Client: How does a binder grip a surface that is greasy in one place and charged in the next? The target is a cytochrome c-type biogenesis protein from Hyphomonadaceae. Its site is mostly helical: W56, L59, A66 and L67 offer apolar surface, while D65, R69 and R84 carry charge, and a loop adds P42 and D43.

Target sequence: MLRTLTLACTALSLTPIAHAEDATEAEITARIEYLSQSMHCPDTDNLPIAECDTSWGELTRTTIDALVRAGNSDADIIGYYQTRYGSEVVPEALAESIAE

The binder is a nanobody, numbered sequentially along its chain.

Starting sequence: QVQLQESGGGLVQSGGSLRLSCAASRNIDSLNLMGWYRQAPGNQRELVASIYSFGYTRYVDSVKGRFTISRDIAENTVYLQMNSLNPEDTAVYYCKGIEDSLDRPDEYWGKGTQVTVSS

Predicted starting complex, target first:
Amino acid sequence: MLRTLTLACTALSLTPIAHAEDATEAEITARIEYLSQSMHCPDTDNLPIAECDTSWGELTRTTIDALVRAGNSDADIIGYYQTRYGSEVVPEALAESIAE
Amino acid sequence: QVQLQESGGGLVQSGGSLRLSCAASRNIDSLNLMGWYRQAPGNQRELVASIYSFGYTRYVDSVKGRFTISRDIAENTVYLQMNSLNPEDTAVYYCKGIEDSLDRPDEYWGKGTQVTVSS
Repeated sequence: MLRTLTLACTALSLTPIAHAEDATEAEITARIEYLSQSMHCPDTDNLPIAECDTSWGELTRTTIDALVRAGNSDADIIGYYQTRYGSEVVPEALAESIAE
Repeated sequence: QVQLQESGGGLVQSGGSLRLSCAASRNIDSLNLMGWYRQAPGNQRELVASIYSFGYTRYVDSVKGRFTISRDIAENTVYLQMNSLNPEDTAVYYCKGIEDSLDRPDEYWGKGTQVTVSS
């Protein structure tokens, strides 16, 4: 009885951070879209990765999707692409926003 | 330049199992994405399963729960364990690898291995 009543604590014990436990497919999809729109397709006029129709673009969109679903933060994913490709893919303003 | 060689295909009865192997000629740590594709006669080649170098896996819905992709880095080999096979799984199975270097990605394909599932 009391255990069932304390289930009102399923807002999870302490943690006001139910975000990772309550993440929806919509929230995951929004992160993937954000990352794909914020970073650029190389050798273009800053075309977003979301619109990059090359083999690299296709790989990169699926890799971003996989990295998000594997539990990586946006900062970690942006940092990964910054390390590999630099400002051609990760705009400097975006890179600075994750440096803090 | 990576060479991929599939093996393990053959004829199997419905409900049976097969394990496909894809041996790479070089260290697969440099292959950010490896996967299995299949093509039945008259159809387009379709993704079956893929595995990223960081371990994340994907499957097409028709094989979820029946097929398992895995890799053995020490042997430079990717496997596809196929259980509960049915005739609709009959196809040529191809191994694909993508090397995502500091240059642009390169794609590598095996020559394919035939899988035939009899009823």

Consultant: The binder has to cover the apolar patches without stranding a charge or a polar group against them. Everything here is computed, the structures as well as the changes in binding; nothing has been measured in the lab.

Client: The first candidate is F54L/Y56F/S101D/D103E. In CDR2, the binder's F54 packs against the target's A66 and L67, and Y56 against A66 and R69. In CDR3, S101 only grazes R84 and Y85, and D103 has no steady contact. Is this variant predicted to bind less well than the parent sequence?

Consultant: Yes, less well, so the parent sequence stays. The model doesn't place the new side chains reliably, so their contacts can't be read. Leucine gives up F54's aromatic ring, which may cost some packing, but four mutations arrive together and none can be singled out.

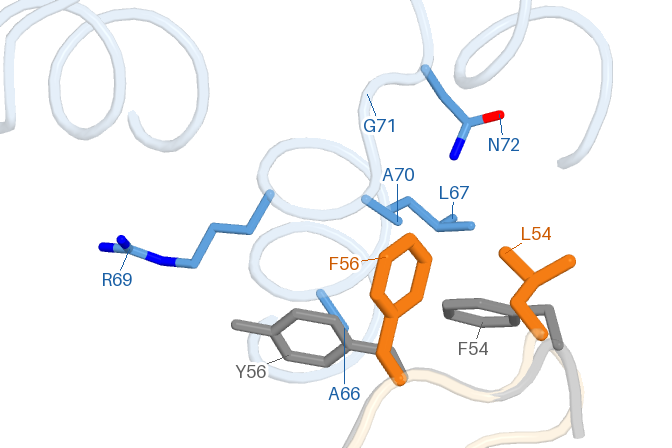
Close-up of F54L and Y56F near the target's A66, L67, R69 and A70, with the old side chains in gray, the new ones in orange and the target's residues in blue. These views use one predicted model apiece and draw its polar contacts as dashes; the discussion ignores those that don't recur across predictions.

Client: Now D100P, in CDR3. The binder's D100 packs on the target's L59, forms a salt bridge with R84 and hydrogen-bonds to Y85. Does the mutation render the binder less effective, by prediction?

Consultant: Yes, less effective, and the parent sequence is unchanged. The pose is too uncertain to show what P100 touches. Proline has no charge to pair with the target's R84, which probably accounts for at least part of the loss.

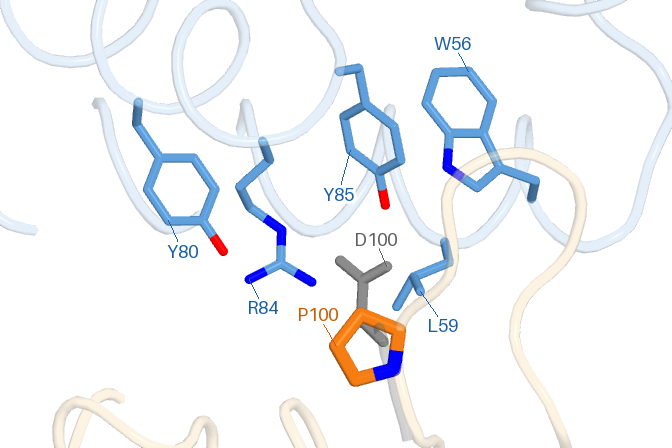
Close-up of D100P beside the target's W56, L59, R84 and Y85.

Client: Take S30D/Y52D/R58Y/D103G. The binder's Y52 hydrogen-bonds to T62, side chain and backbone, and packs on T63 and A66. R58 pairs with D65 and hydrogen-bonds to T62's backbone, though it sits close to the like-charged R69. S30 and D103 have no steady contact. Is this candidate predicted to be worse than the parent sequence?

Consultant: Yes, it is worse, and it is not carried forward. No trustworthy contacts emerge for the new residues. A negative charge at position 52 probably sits poorly beside the target's apolar A66, but the four mutations can't be separated.

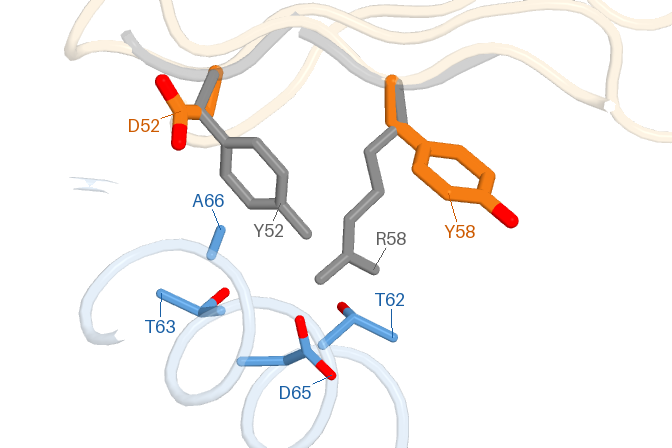
Close-up of Y52D and R58Y near the target's T62, T63, D65 and A66.

Client: I hope you don't mind my asking, but does D100E/P105V reduce how well the binder is expected to hold the target? D100 has the contacts we discussed, and P105, also in CDR3, packs on the target's W56 and L59.

Consultant: No, the predicted hold becomes firmer, and this candidate becomes the parent sequence. E100 now hydrogen-bonds to the target's W56 and Y85, packs on W56 and L59, and makes a backbone hydrogen bond to R84. V105 packs on S55 and L59. Nearby, F54 gains T63, S101 gains a backbone hydrogen bond to W56, and L102 reaches P42, while I98 loses L59. Glutamate's extra length may let it pack while staying bonded, though the pair doesn't reveal which mutation matters more.

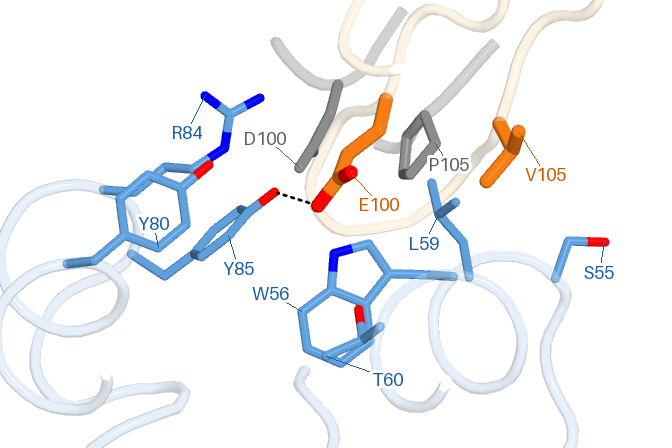
Close-up of D100E and P105V near the target's S55, W56, L59, R84 and Y85.

Client: What about Y56Q? In the current parent sequence, the binder's Y56 packs on the target's A66, R69 and A70. Does the variant bind less well, as predicted?

Consultant: Yes, much less well; the parent sequence stands. Q56 has no dependable placement. Since this is a single mutation, the predicted loss belongs to it, and the missing aromatic ring is the likely reason.

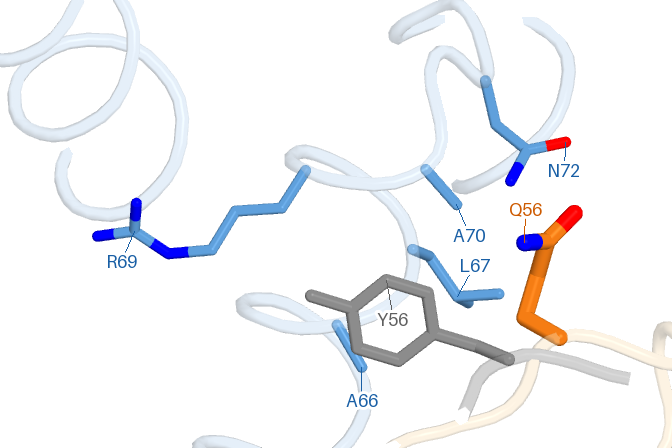
Close-up of Y56Q near the target's A66, L67, R69 and A70.

Client: Consider Y56R/R58K/E100A/L102T. Y56 and E100 keep the contacts you describe, R58 pairs with the target's D65 near R69, and L102 packs on P42 and Y85. Is the binder predicted to become less effective?

Consultant: Yes, far less effective, so it is set aside. The new contacts can't be resolved. Alanine can't supply E100's side-chain hydrogen bonds, a plausible contribution, but the blame can't be divided among four mutations.

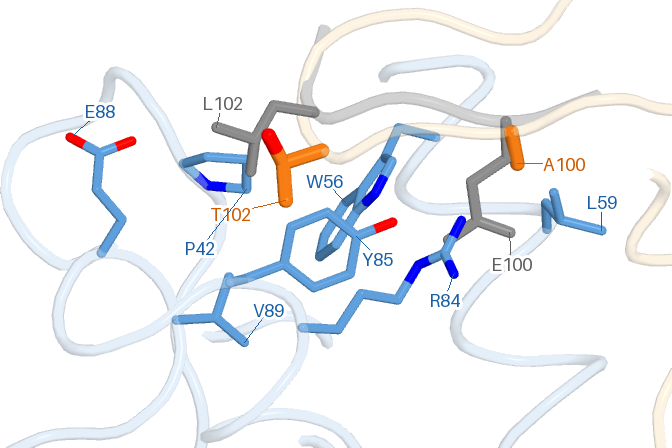
Close-up of E100A and L102T near the target's P42, W56, L59, R84 and Y85.

Client: And Y52F/F54S/E100I/S101Q? The binder's Y52 packs on the target's T63 and A66, F54 on T63, A66 and L67. E100 bonds as before, and S101 makes a backbone hydrogen bond to W56. Is this one worse than the parent sequence in the predictions?

Consultant: Yes, it is far worse, and the parent sequence remains. Again the modelled interface is too unsure to give contacts. Isoleucine is greasy but can't replace E100's side-chain hydrogen bonds, which may hurt; the other three changes leave that unproven.

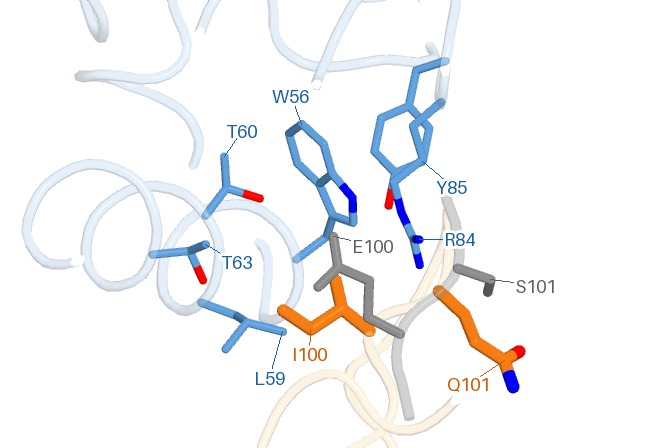
Close-up of E100I and S101Q near the target's W56, L59, R84 and Y85.

Client: I hope you don't mind another question: does D103L loosen the predicted hold? D103, in CDR3, lies close to the target's D43, so two negative charges face each other.

Consultant: No, the hold is predicted to become firmer, and D103L joins the parent sequence. L103 packs on the target's P42. R58 regains a hydrogen bond to T62's backbone, while S101 loses its backbone bond to W56 and L102 loses P42. Swapping a repelling charge for an apolar contact is the likely reason.

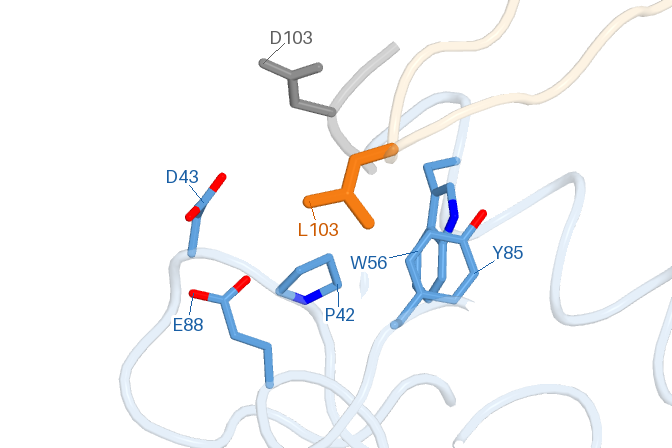
Close-up of D103L near the target's P42, D43, W56 and Y85.

Client: Then Y56R alone. The binder's Y56 still packs on the target's A66, R69 and A70. Is the variant expected to bind less well than the parent sequence?

Consultant: Yes, far less well, and the parent sequence is kept. R56 can't be placed with confidence. As with glutamine, the aromatic ring is gone, and here a positive charge near the target's R69 may add to the harm.

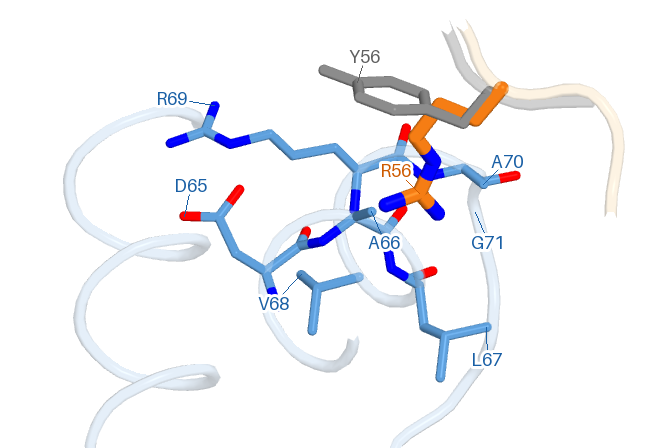
Close-up of Y56R near the target's D65, A66, R69 and A70.

Client: Y52F on its own removes just a hydroxyl. The binder's Y52 hydrogen-bonds to T62's backbone and packs on the target's T63 and A66. Does that make the binder less effective, by prediction?

Consultant: No, far more effective, and F52 enters the parent sequence. F52 packs on T62, T63 and A66. R58 gains packing on A66 but loses its bond to T62's backbone, and E100 loses its hydrogen bond to W56. Phenylalanine probably suits this largely apolar spot because it has no hydroxyl to satisfy, though the contacts alone don't explain so large a gain.

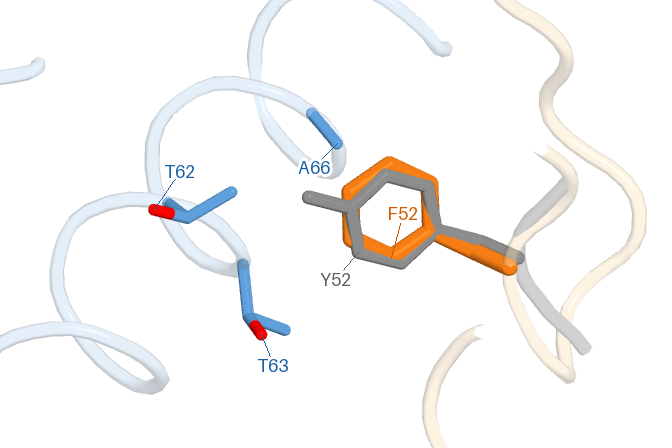
Close-up of Y52F near the target's T62, T63 and A66.

Client: L33V sits in CDR1, where the binder's L33 currently has no steady contact. Is it predicted to be worse than the parent sequence?

Consultant: No, it is about equivalent, so the parent sequence is left as it is. V33 just brushes the target's L59, while F52 loses T63 and R58 loses A66. Both side chains are apolar and peripheral, which may be why so little changes.

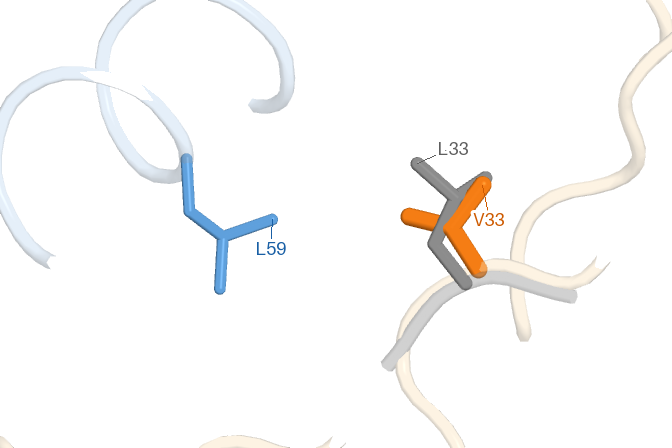
Close-up of L33V near the target's L59.

Client: R58E reverses a charge. The binder's R58 forms a salt bridge with the target's D65 and packs on A66, close to R69. Forgive my asking, but does the predicted hold suffer?

Consultant: No, it is more or less unaffected, and R58 stays in the parent sequence. E58 now sits near the like-charged D65, and F52 loses T63. The contacts would suggest a loss; perhaps R58's attraction to D65 was already offset by its closeness to R69.

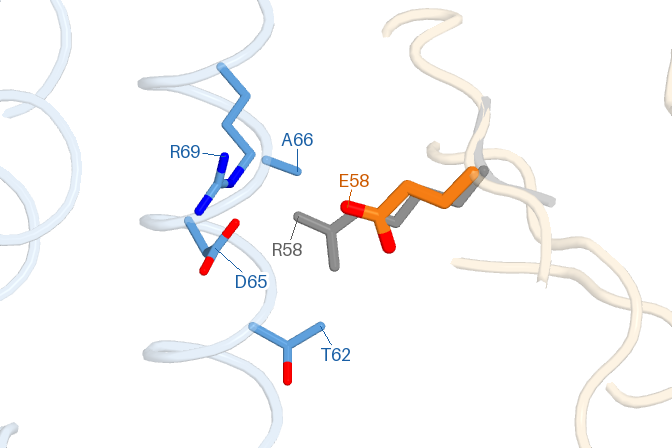
Close-up of R58E near the target's T62, D65, A66 and R69.

Client: Next, F52S/V105F. The binder's F52 packs on the target's T62, T63 and A66, and V105 on S55 and W56. Does this variant bind less well in the predictions?

Consultant: Yes, far less well; the parent sequence holds. Neither new side chain has a reliable position. Serine is too small and polar to replace F52's apolar packing, a likely cost, but the share due to F105 is unknown.

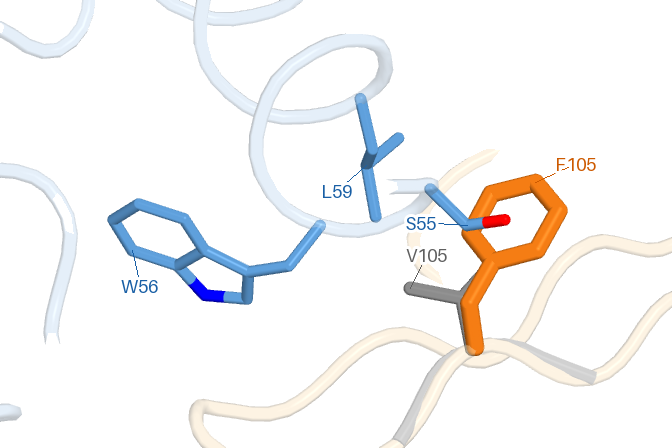
Close-up of V105F near the target's S55, W56 and L59.

Client: E107D seems gentle: same charge, one carbon shorter, in CDR3, and E107 has no steady contact with the target. Is the binder predicted to be less effective?

Consultant: Yes, far less effective, so E107 stays. D107 touches nothing on the target either, so the contacts don't explain the loss. An effect within the binder itself is possible, but that is a guess.

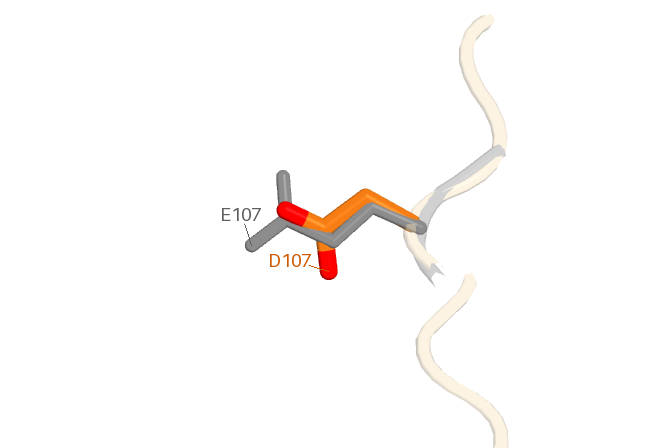
Close-up of E107D, with no target residue close enough to be drawn.

Client: Now D29S/L33V/I98T/S101V. Of these, only the binder's I98 has a steady contact, packing on the target's L59. Is the candidate predicted to be worse than the parent sequence?

Consultant: No, it is better, and it becomes the parent sequence. T98 still packs on L59 and V33 brushes it; S29 and V101 touch nothing steadily. F52 loses T63 and R58 loses A66, so the contacts don't account for the gain. L33V alone changes little, which hints that the benefit lies in the other mutations or the combination.

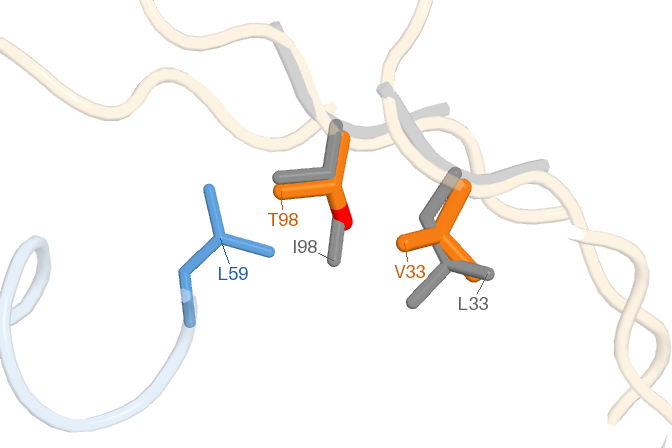
Close-up of I98T and L33V near the target's L59.

Client: If I may ask, does V105L weaken the expected hold? The binder's V105 packs on the target's S55, W56 and L59.

Consultant: Yes, the hold is predicted to be reduced, and V105 is retained. L105 touches the same three residues, but T98 loses L59, and E100 trades packing on L59 for packing on Y85. F52 regains T63. Leucine's extra bulk may disturb its neighbors.

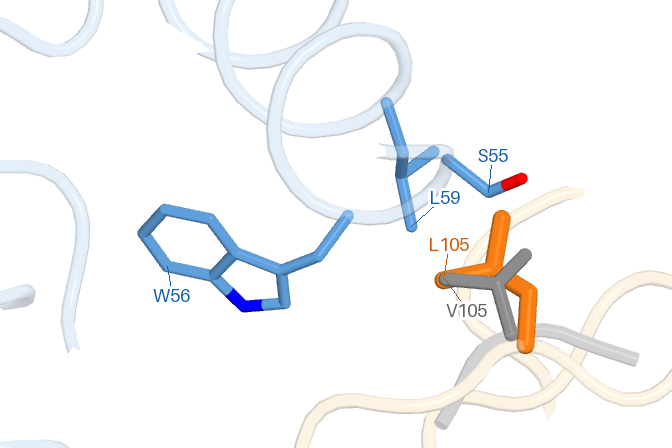
Close-up of V105L near the target's S55, W56 and L59.

Client: And E100D? The binder's E100 packs on the target's W56 and L59, pairs with R84 and hydrogen-bonds to Y85. Is the shorter acid predicted to bind less well?

Consultant: Yes, less well, so E100 stays. D100 hydrogen-bonds to W56 and Y85 and makes a backbone bond to R84, but the packing and the salt bridge are gone. The shorter side chain probably can't do both jobs.

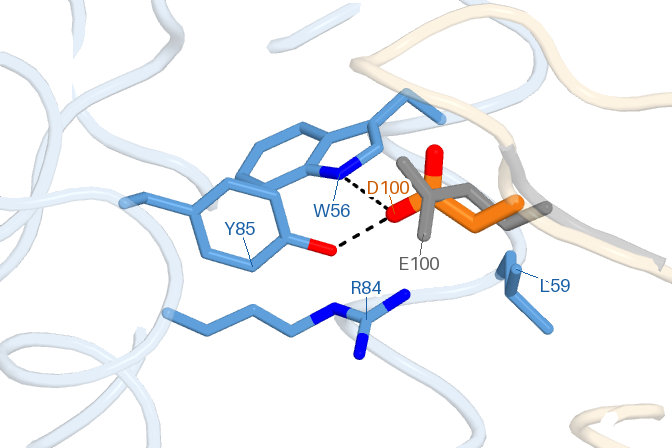
Close-up of E100D near the target's W56, L59, R84 and Y85.

Client: Which design comes out best overall?

Consultant: The one that took in D29S/L33V/I98T/S101V, on top of D100E/P105V, D103L and Y52F. It is predicted to bind far better than the starting sequence.

Final sequence: QVQLQESGGGLVQSGGSLRLSCAASRNISSLNVMGWYRQAPGNQRELVASIFSFGYTRYVDSVKGRFTISRDIAENTVYLQMNSLNPEDTAVYYCKGTEEVLLRVDEYWGKGTQVTVSS

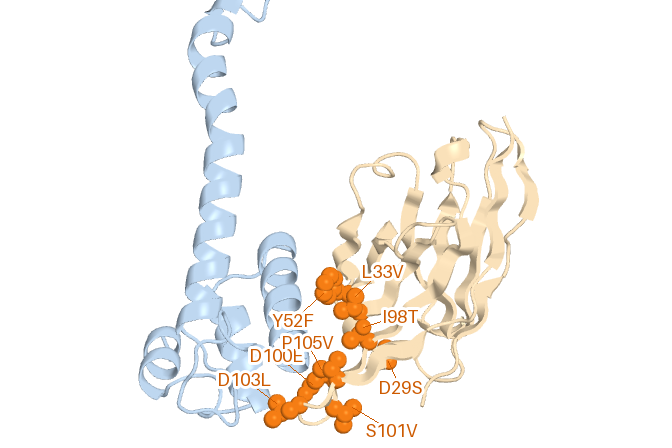
The whole final complex, with the target in pale blue, the binder in pale orange, and the side chains that differ from the start as orange spheres.

Client: So what does this target want from a binder?

Consultant: The predictions favor an aromatic CDR2 face over the target's helix: phenylalanine at 52, against T62 and A66, and tyrosine at 56, against A66, R69 and A70. Glutamine or arginine at 56 is strongly disfavored; phenylalanine there is untested alone. F54 packs on A66 and L67 and seems worth keeping, though it changes only in mixed candidates. Position 58 looks tolerant, since even a reversed charge costs little.

In CDR3, position 100 favors glutamate, long enough to pack on W56 and L59 while pairing with R84; aspartate and proline each do worse in single swaps. Position 103 favors leucine near P42, not an acid facing D43. Position 105 favors compact valine over leucine, though its gain over proline came alongside D100E. E107 should stay, for reasons the contacts don't show, and the benefit of S29, T98 and V101 remains a shared one. Above all, avoid putting polar or charged side chains where the aromatic ones pack.